The binder covers a largely helical surface of a glutaredoxin family protein from Actinomycetota, where exposed phenylalanines and leucines lie beside lysine and arginine side chains. It is a 77-residue minibinder and meets this surface mainly with helices 2 to 5.

Target sequence: MSELIFVTTDNCELCKKAENKIKFLKPFYQIREVDVQEDHKEFLLRVPVLIKNNKVIEEGIFSRLRVLINLFF

Starting binder: GPPLPSFDEFARIARKGALSERAIRILYKILLKEPDALRTLHRRAEAKADNPAFRRHLGSPTMLRILENMEAADAAD

A model of the two together, with the target as the first chain:
């Protein structure tokens, strides 16, 4: 099962919305949540960010459809 | 922007990519809500429609299950 890295931070409304947008993938991926202040600090001003294989799949305002497109198309 | 493809236009490309009929209907319904994503997916699917690995992946039971789960999540919102 492939791994996704979800870079997030506390007190972030966009991050909570993004988490909801990627929940549909949980049965198919291991999603690892990472606090941007502890790791992946290059994304401090860009959270939330979803990463697969060191590639950014989606960031900022998430769309389930764009996530699907970027993962599979 | 440019007009969105009709269901028949989208389905023709999606079938070349080996998407099942059910998968096509789920995708098109969601795509109507996000025009920029629809245009991107349509272009990428058209470019890859003849790739055997791409077709095998999109035609898999796992892809349909992912799409069904996405549909359910959209309905819950």

Every structure and outcome here comes from computational prediction, not measurement. Each variant makes its replacements in the binder, building on the best design so far, and is compared with that design.

## Positions 41 and 67

What happens with p.Leu41Phe in helix 3 and p.Leu67Ala in helix 5? Computed binding goes down sharply. Phe41 meets the same target residues as the leucine did, Ile69 and Phe73, but Ala67 hardly reaches the target's Leu68. Lost hydrophobic packing is a plausible cause, though the bulkier ring may also contribute.

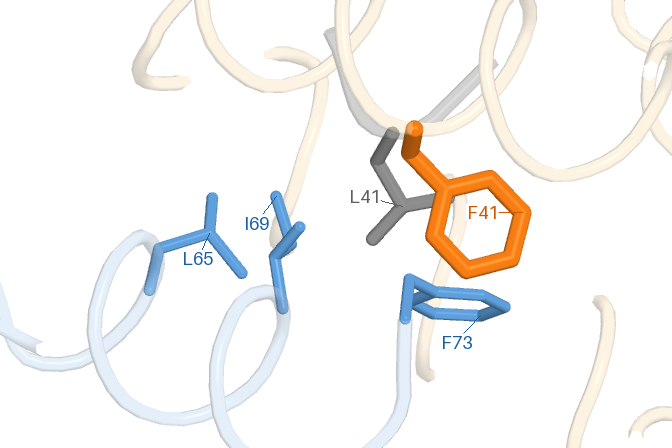
The p.Leu41Phe site, with the old side chain gray, the new one orange, and target Leu65, Ile69 and Phe73 blue. In every panel, a dashed line is a polar contact in that particular model; a bond that most other predictions lack is treated as absent in the text.

## Positions 27 and 54

How do p.Leu27Tyr and p.Phe54Val fare together? The variant is a far poorer predicted binder. In helix 4, Phe54 rested against the target's Phe73, a contact the smaller valine cannot hold. Position 27 in helix 2 only grazes the target with either side chain, while the binder's Leu67 loses its packing against target Leu68.

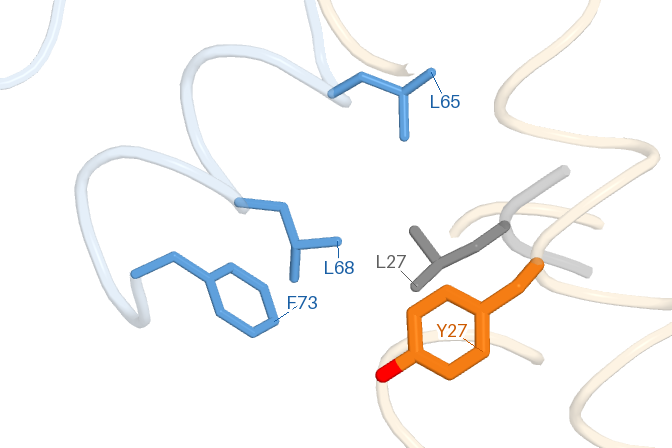
The p.Leu27Tyr replacement near target Leu65, Leu68 and Phe73.

## Positions 66 and 73

What if p.Ile66Arg and p.Ala73Glu add charges to helix 5? The predicted loss is large. Ile66 lay among the target's Phe24, Phe28 and Phe72, and Ala73 against its Arg64. The variant cannot be placed reliably, so its contacts are unknown, but burying arginine among those rings would probably be costly.

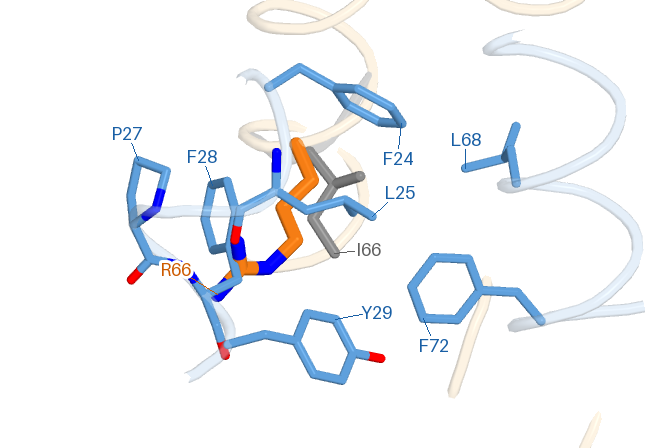
The p.Ile66Arg replacement laid onto the earlier design's pose, among target residues including Phe24, Phe28 and Phe72.

## Positions 44 and 58

How does the interface respond to the aromatic pair p.Arg44Phe and p.Leu58Tyr? In the model, it deteriorates badly. Both new rings touch the target's Phe73, but position 44 in helix 3 gives up packing against target Ile69 and a hydrogen bond to Asn70. The binder's Lys48 also loses its hydrogen bond to the Phe73 backbone, suggesting that the added bulk disturbs the local fit.

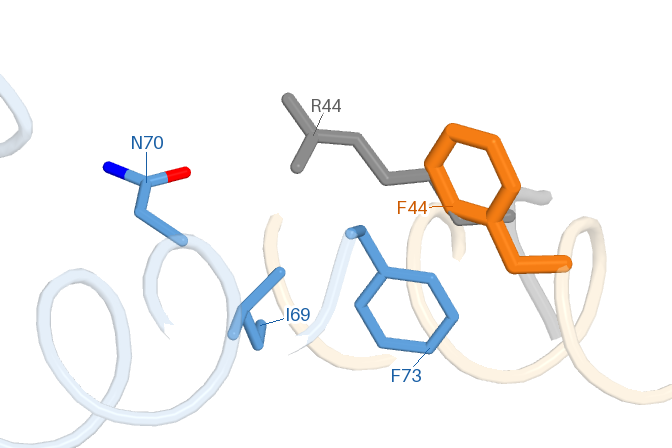
A view of p.Arg44Phe with target Ile69, Asn70 and Phe73.

## Positions 70 and 74

What comes of p.Met70Val and p.Asp74Tyr in helix 5? Computed binding is about the same, so the starting design stays. Val70 keeps the target's Phe24 and Arg64 but no longer reaches Leu65 or Leu68. Position 74 trades a salt bridge with target Arg64 for packing against it and a hydrogen bond to the Leu65 backbone. Gains and losses may roughly cancel.

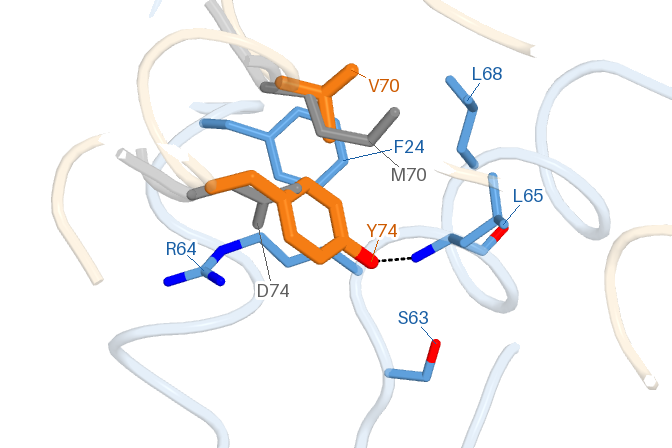
Both p.Met70Val and p.Asp74Tyr, with target Phe24, Arg64, Leu65 and Leu68.

## Positions 30 and 70

Where does p.Ile30Lys with p.Met70Trp lead? To a predicted gain, and both replacements are carried forward. Trp70 keeps methionine's contacts with target Phe24, Arg64, Leu65 and Leu68 and adds a hydrogen bond to the Arg64 backbone. In helix 2, Lys30 lets go of target Leu65, while the binder's Leu19 now meets target Phe73. Either replacement could be responsible.

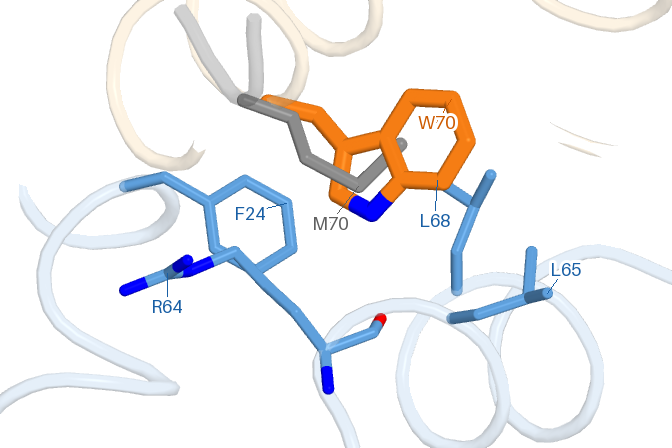
The p.Met70Trp replacement among target Phe24, Arg64, Leu65 and Leu68.

## Positions 48 and 54

What do p.Lys48Val and p.Phe54Leu do to this new design? The variant underperforms heavily in silico. Val48 touches the target's Phe73 but has no amino group to hydrogen-bond with its backbone. Leu54 leaves Phe73 and only brushes target Phe72. Both smaller residues tried at 54 lose the Phe73 contact, which suggests that the ring's reach is useful.

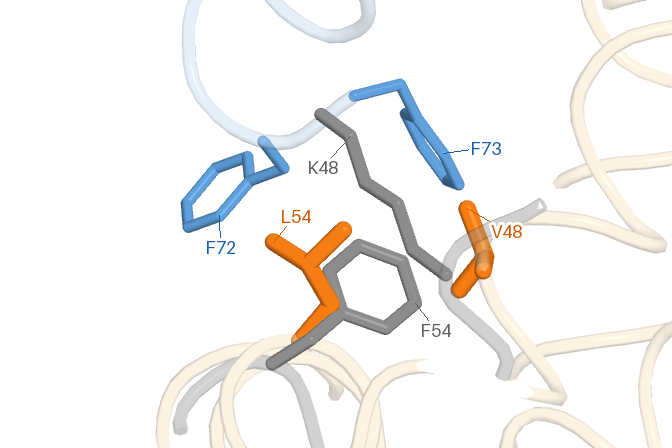
Both p.Lys48Val and p.Phe54Leu, beside target Phe72 and Phe73.

## Positions 27 and 65

How about p.Leu27Val together with p.Arg65Met? Computed binding falls steeply, and no trustworthy binding arrangement emerges. Beforehand, Arg65 lay against the target's Phe28, and Leu27 only skimmed its Leu68 and Phe73. These modest contacts do not explain so large an effect, although Leu27 might support the binder's own fold.

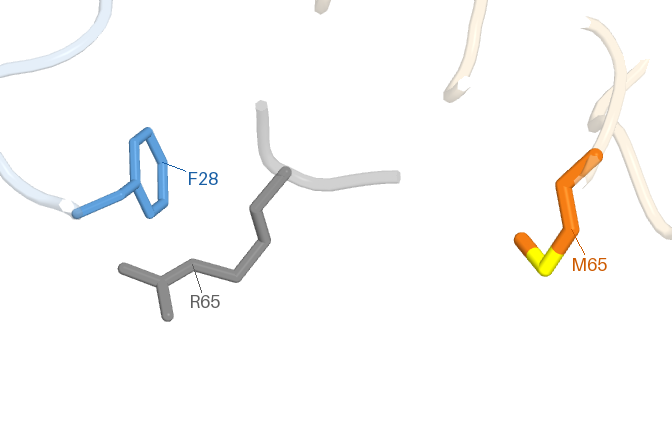
The p.Arg65Met replacement laid onto the earlier design's pose, next to target Phe28.

## Positions 37 and 66

What is the effect of the longer side chains of p.Ala37Leu and p.Ile66Met? They make a much poorer predicted binder. From helix 3, Leu37 extends beyond target Leu65 to Arg66 and Ile69, and Met66 adds target Leu25 and Tyr29. However, the binder's Trp70 loses its hydrogen bond and Leu19 its packing. Touching more residues need not mean fitting better.

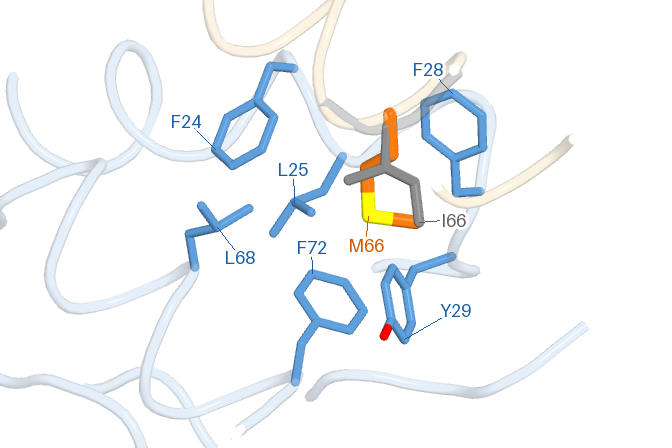
A view of p.Ile66Met with target residues including Leu25, Phe28, Tyr29 and Phe72.

## Positions 62 and 69

How does helix 5 take p.Thr62Ile and p.Asn69Arg? The modelled interface deteriorates greatly. Ile62 settles against target Phe28, which threonine only grazed, and Arg69 adds target Pro27 to Phe24 and Phe28. Elsewhere, some contacts form, but the binder's Leu67 slips off target Leu68 and Trp70 loses its hydrogen bond. A shift in seating may outweigh the local additions.

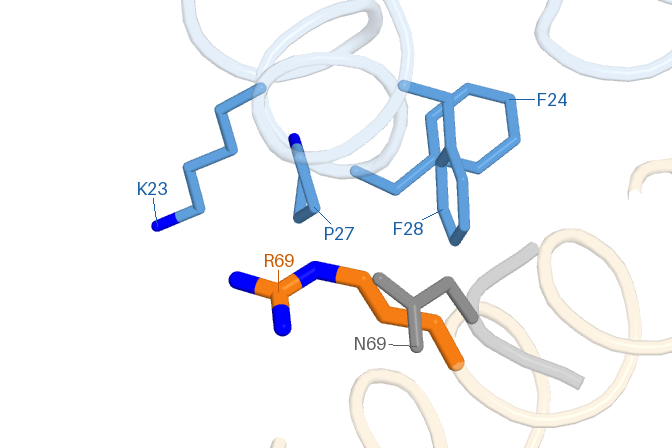
The p.Asn69Arg replacement with target Lys23, Phe24, Pro27 and Phe28.

## Positions 67 and 74

What follows from p.Leu67Pro and p.Asp74Thr? A large predicted loss, with the binder's placement left uncertain. Leu67 had packed against target Leu68, and Asp74 had formed a salt bridge with target Arg64. Proline lacks the backbone amide hydrogen that a helix relies on, making it the likelier culprit, especially as an earlier variant tolerated losing Asp74.

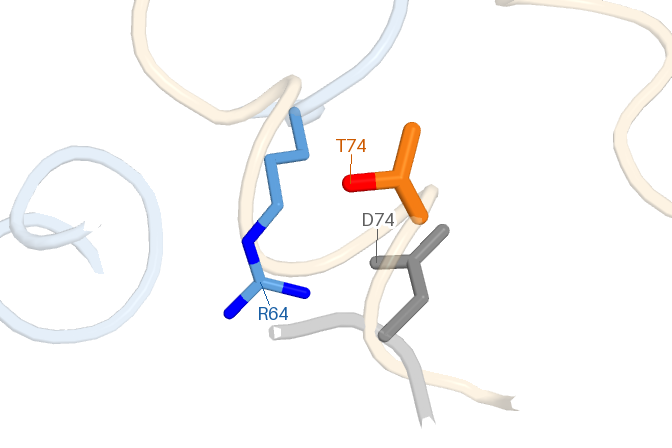
The p.Asp74Thr replacement laid onto the earlier design's pose, beside target Arg64.

## Positions 44 and 73

How does p.Arg44Thr combine with p.Ala73Glu? The pair underperforms in silico by a wide margin. Thr44 scarcely reaches the target's Phe73, where arginine had packed. The binder's position 73 switches from target Arg64 to Phe24, and its neighbour Asp74 loses the salt bridge to Arg64. Glutamate may be too large for this spot, despite the positive charge nearby.

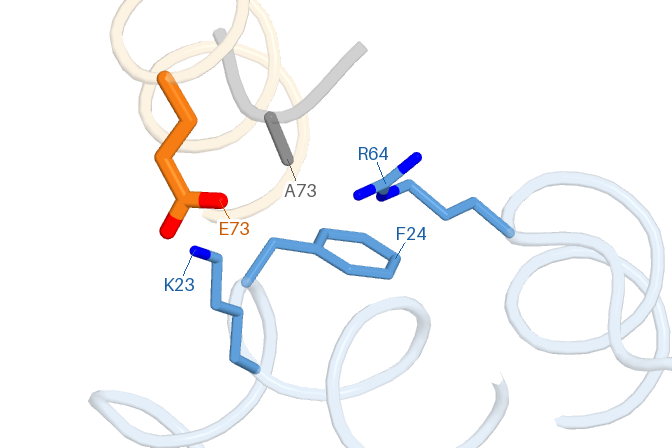
A view of p.Ala73Glu with target Lys23, Phe24 and Arg64.

## Positions 45 and 70

What if p.Ala45Ile comes with a return to methionine, p.Trp70Met? Computed binding goes up, and this becomes the best design so far. From helix 3, Ile45 packs against target Phe73, which alanine no longer touched consistently. Met70 keeps target Phe24, Arg64 and Leu68, without tryptophan's hydrogen bond or Leu65 contact. Fuller cover of Phe73 is a plausible explanation, though the replacements are not tested separately.

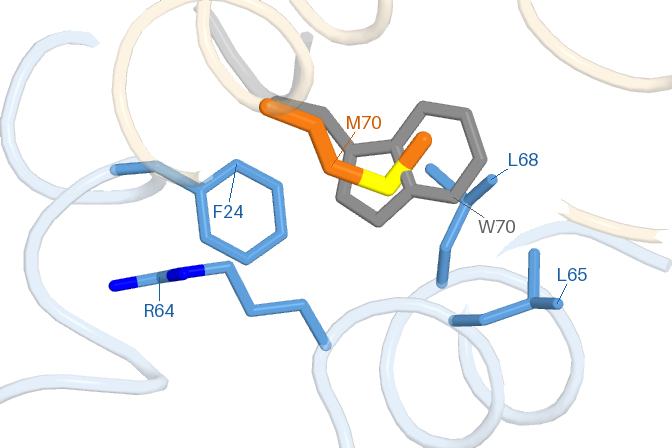
The p.Trp70Met replacement among target Phe24, Arg64, Leu65 and Leu68.

## Positions 73 and 74

How do adjacent tyrosines, p.Ala73Tyr and p.Asp74Tyr, sit on helix 5? They bring a severe predicted loss. Tyr73 leaves target Arg64 for Lys23 and Phe24, hydrogen-bonding to the Lys23 backbone. Tyr74 packs against target Arg64 and Leu65 but cannot form a salt bridge, and the binder's Asp77 loses its own with target Lys21. Since Tyr74 was tolerated alongside Val70, bulk at 73 is the stronger suspect.

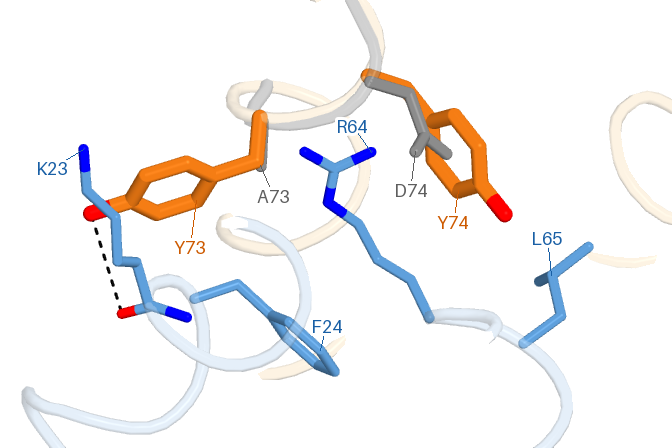
Both p.Ala73Tyr and p.Asp74Tyr, with target Lys23, Phe24, Arg64 and Leu65.

## Positions 41 and 48

What do p.Leu41Tyr and p.Lys48Met do in helix 3? The result is a poorer predicted binder. Tyr41 keeps target Phe73 but loses Ile69. Met48 cannot supply lysine's hydrogen bond to the Phe73 backbone and makes no lasting contact. Either loss could account for the decline.

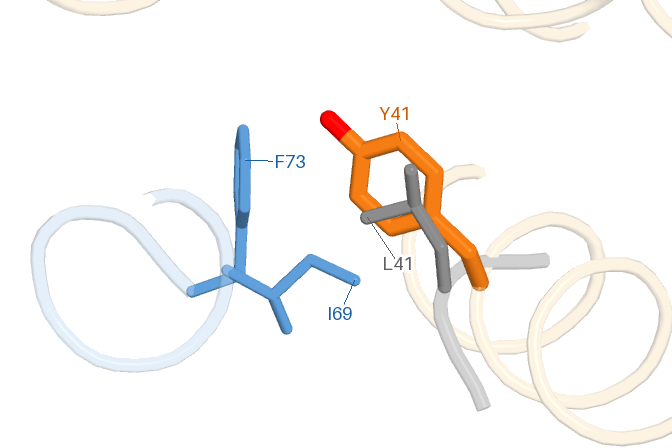
The p.Leu41Tyr replacement beside target Ile69 and Phe73.

## Positions 65 and 77

What happens when p.Arg65Met and p.Asp77Phe exchange charges for hydrophobic side chains? Computed binding goes down. Met65 lies against target Phe28 as arginine did. At the binder's C terminus, Asp77 had a hydrogen bond to target Asn20 and salt bridges with Lys21 and Arg64, whereas Phe77 finds no stable partner. Losing that polar network is the likelier cause.

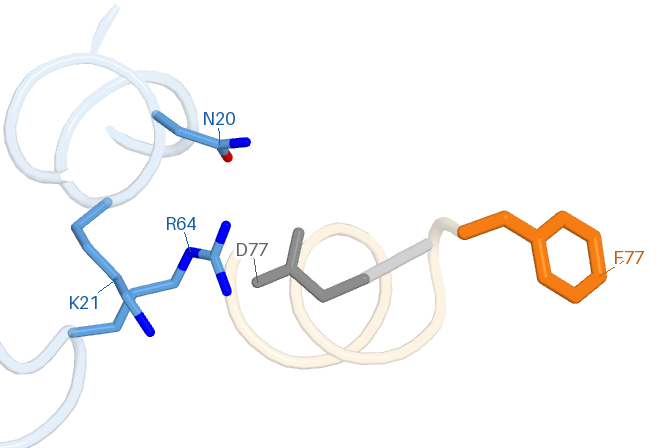
A view of p.Asp77Phe with target Asn20, Lys21 and Arg64.

## Positions 44 and 66

How does a charge reversal, p.Arg44Glu, fare with p.Ile66Val? The variant performs about equally in silico and is not kept. Glu44 drops away from target Phe73, while Val66 retains target Phe24, Phe28 and Phe72 and adds Leu68. Both replacements may be mild, or one may offset the other.

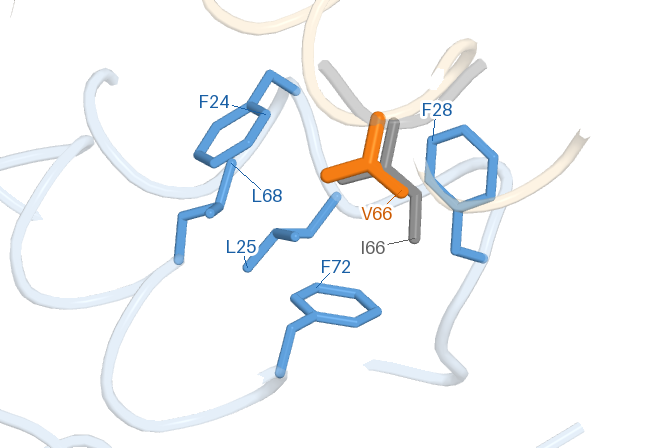
The p.Ile66Val replacement among target Phe24, Leu25, Phe28, Leu68 and Phe72.

## Positions 31 and 57

What about p.Leu31Gly in helix 2 with p.His57Met in helix 4? This variant outperforms the best design so far in silico, and both replacements are kept. Gly31 gives up nearly all of leucine's contact with target Leu65, and Met57 takes over histidine's place against target Phe72. The binder's Glu34 and Arg44 regain hydrogen bonds to target Ser63 and Asn70, respectively. Methionine may suit the nonpolar ring better, or glycine may let the binder settle differently.

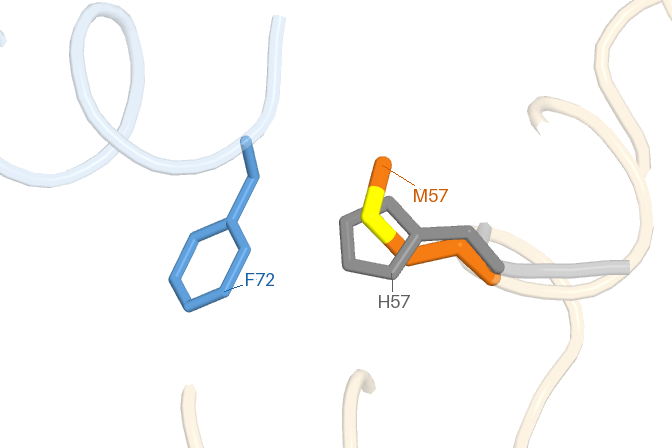
The p.His57Met replacement against target Phe72.

## What this target wants

The best design overall carries p.Ile30Lys, p.Leu31Gly, p.Ala45Ile and p.His57Met. It is a far better predicted binder than the start, with a confidently modelled interface in which Lys30 lies against target Arg64 and Leu65.

Final binder: GPPLPSFDEFARIARKGALSERAIRILYKKGLKEPDALRTLHRRIEAKADNPAFRRMLGSPTMLRILENMEAADAAD

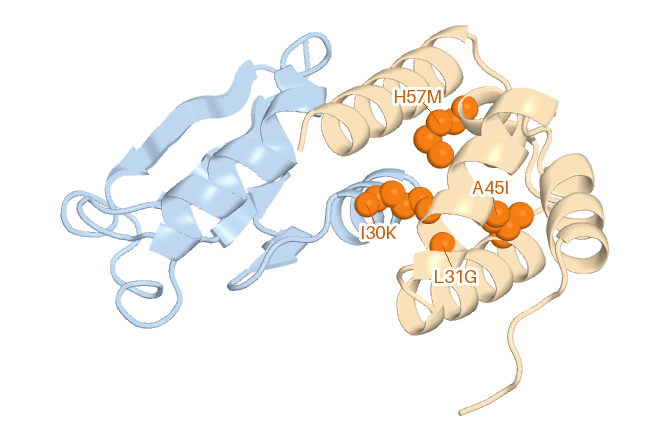
The whole final complex, with the target pale blue, the binder pale orange and the side chains that differ from the start as orange spheres.

Because replacements come in pairs, preferences at single positions are inferences. The predictions favor close hydrophobic cover of the target's Phe73 by binder Leu41, Ile45, Phe54 and Leu58, with Lys48 hydrogen-bonding to its backbone. Next door, binder Met57 and Met63 cover target Phe72.

Along helix 5, they favor a branched isoleucine or valine at 66 among the target's phenylalanines, leucine at 67 against target Leu68, and a small residue at binder position 73. Position 70 accepts hydrophobic side chains of several sizes. At the polar edge, binder Asp77 pairs with target Lys21 and Arg64, supported by the apparently more replaceable Asp74.

The predictions argue against aromatic rings at binder position 41, smaller residues at 27 or 54, charge at 66, proline within helix 5, bulk at 73, and removing Lys48 or Asp77. They favor a snug fit around the target's exposed rings, with these polar anchors intact, over simply touching more of its surface.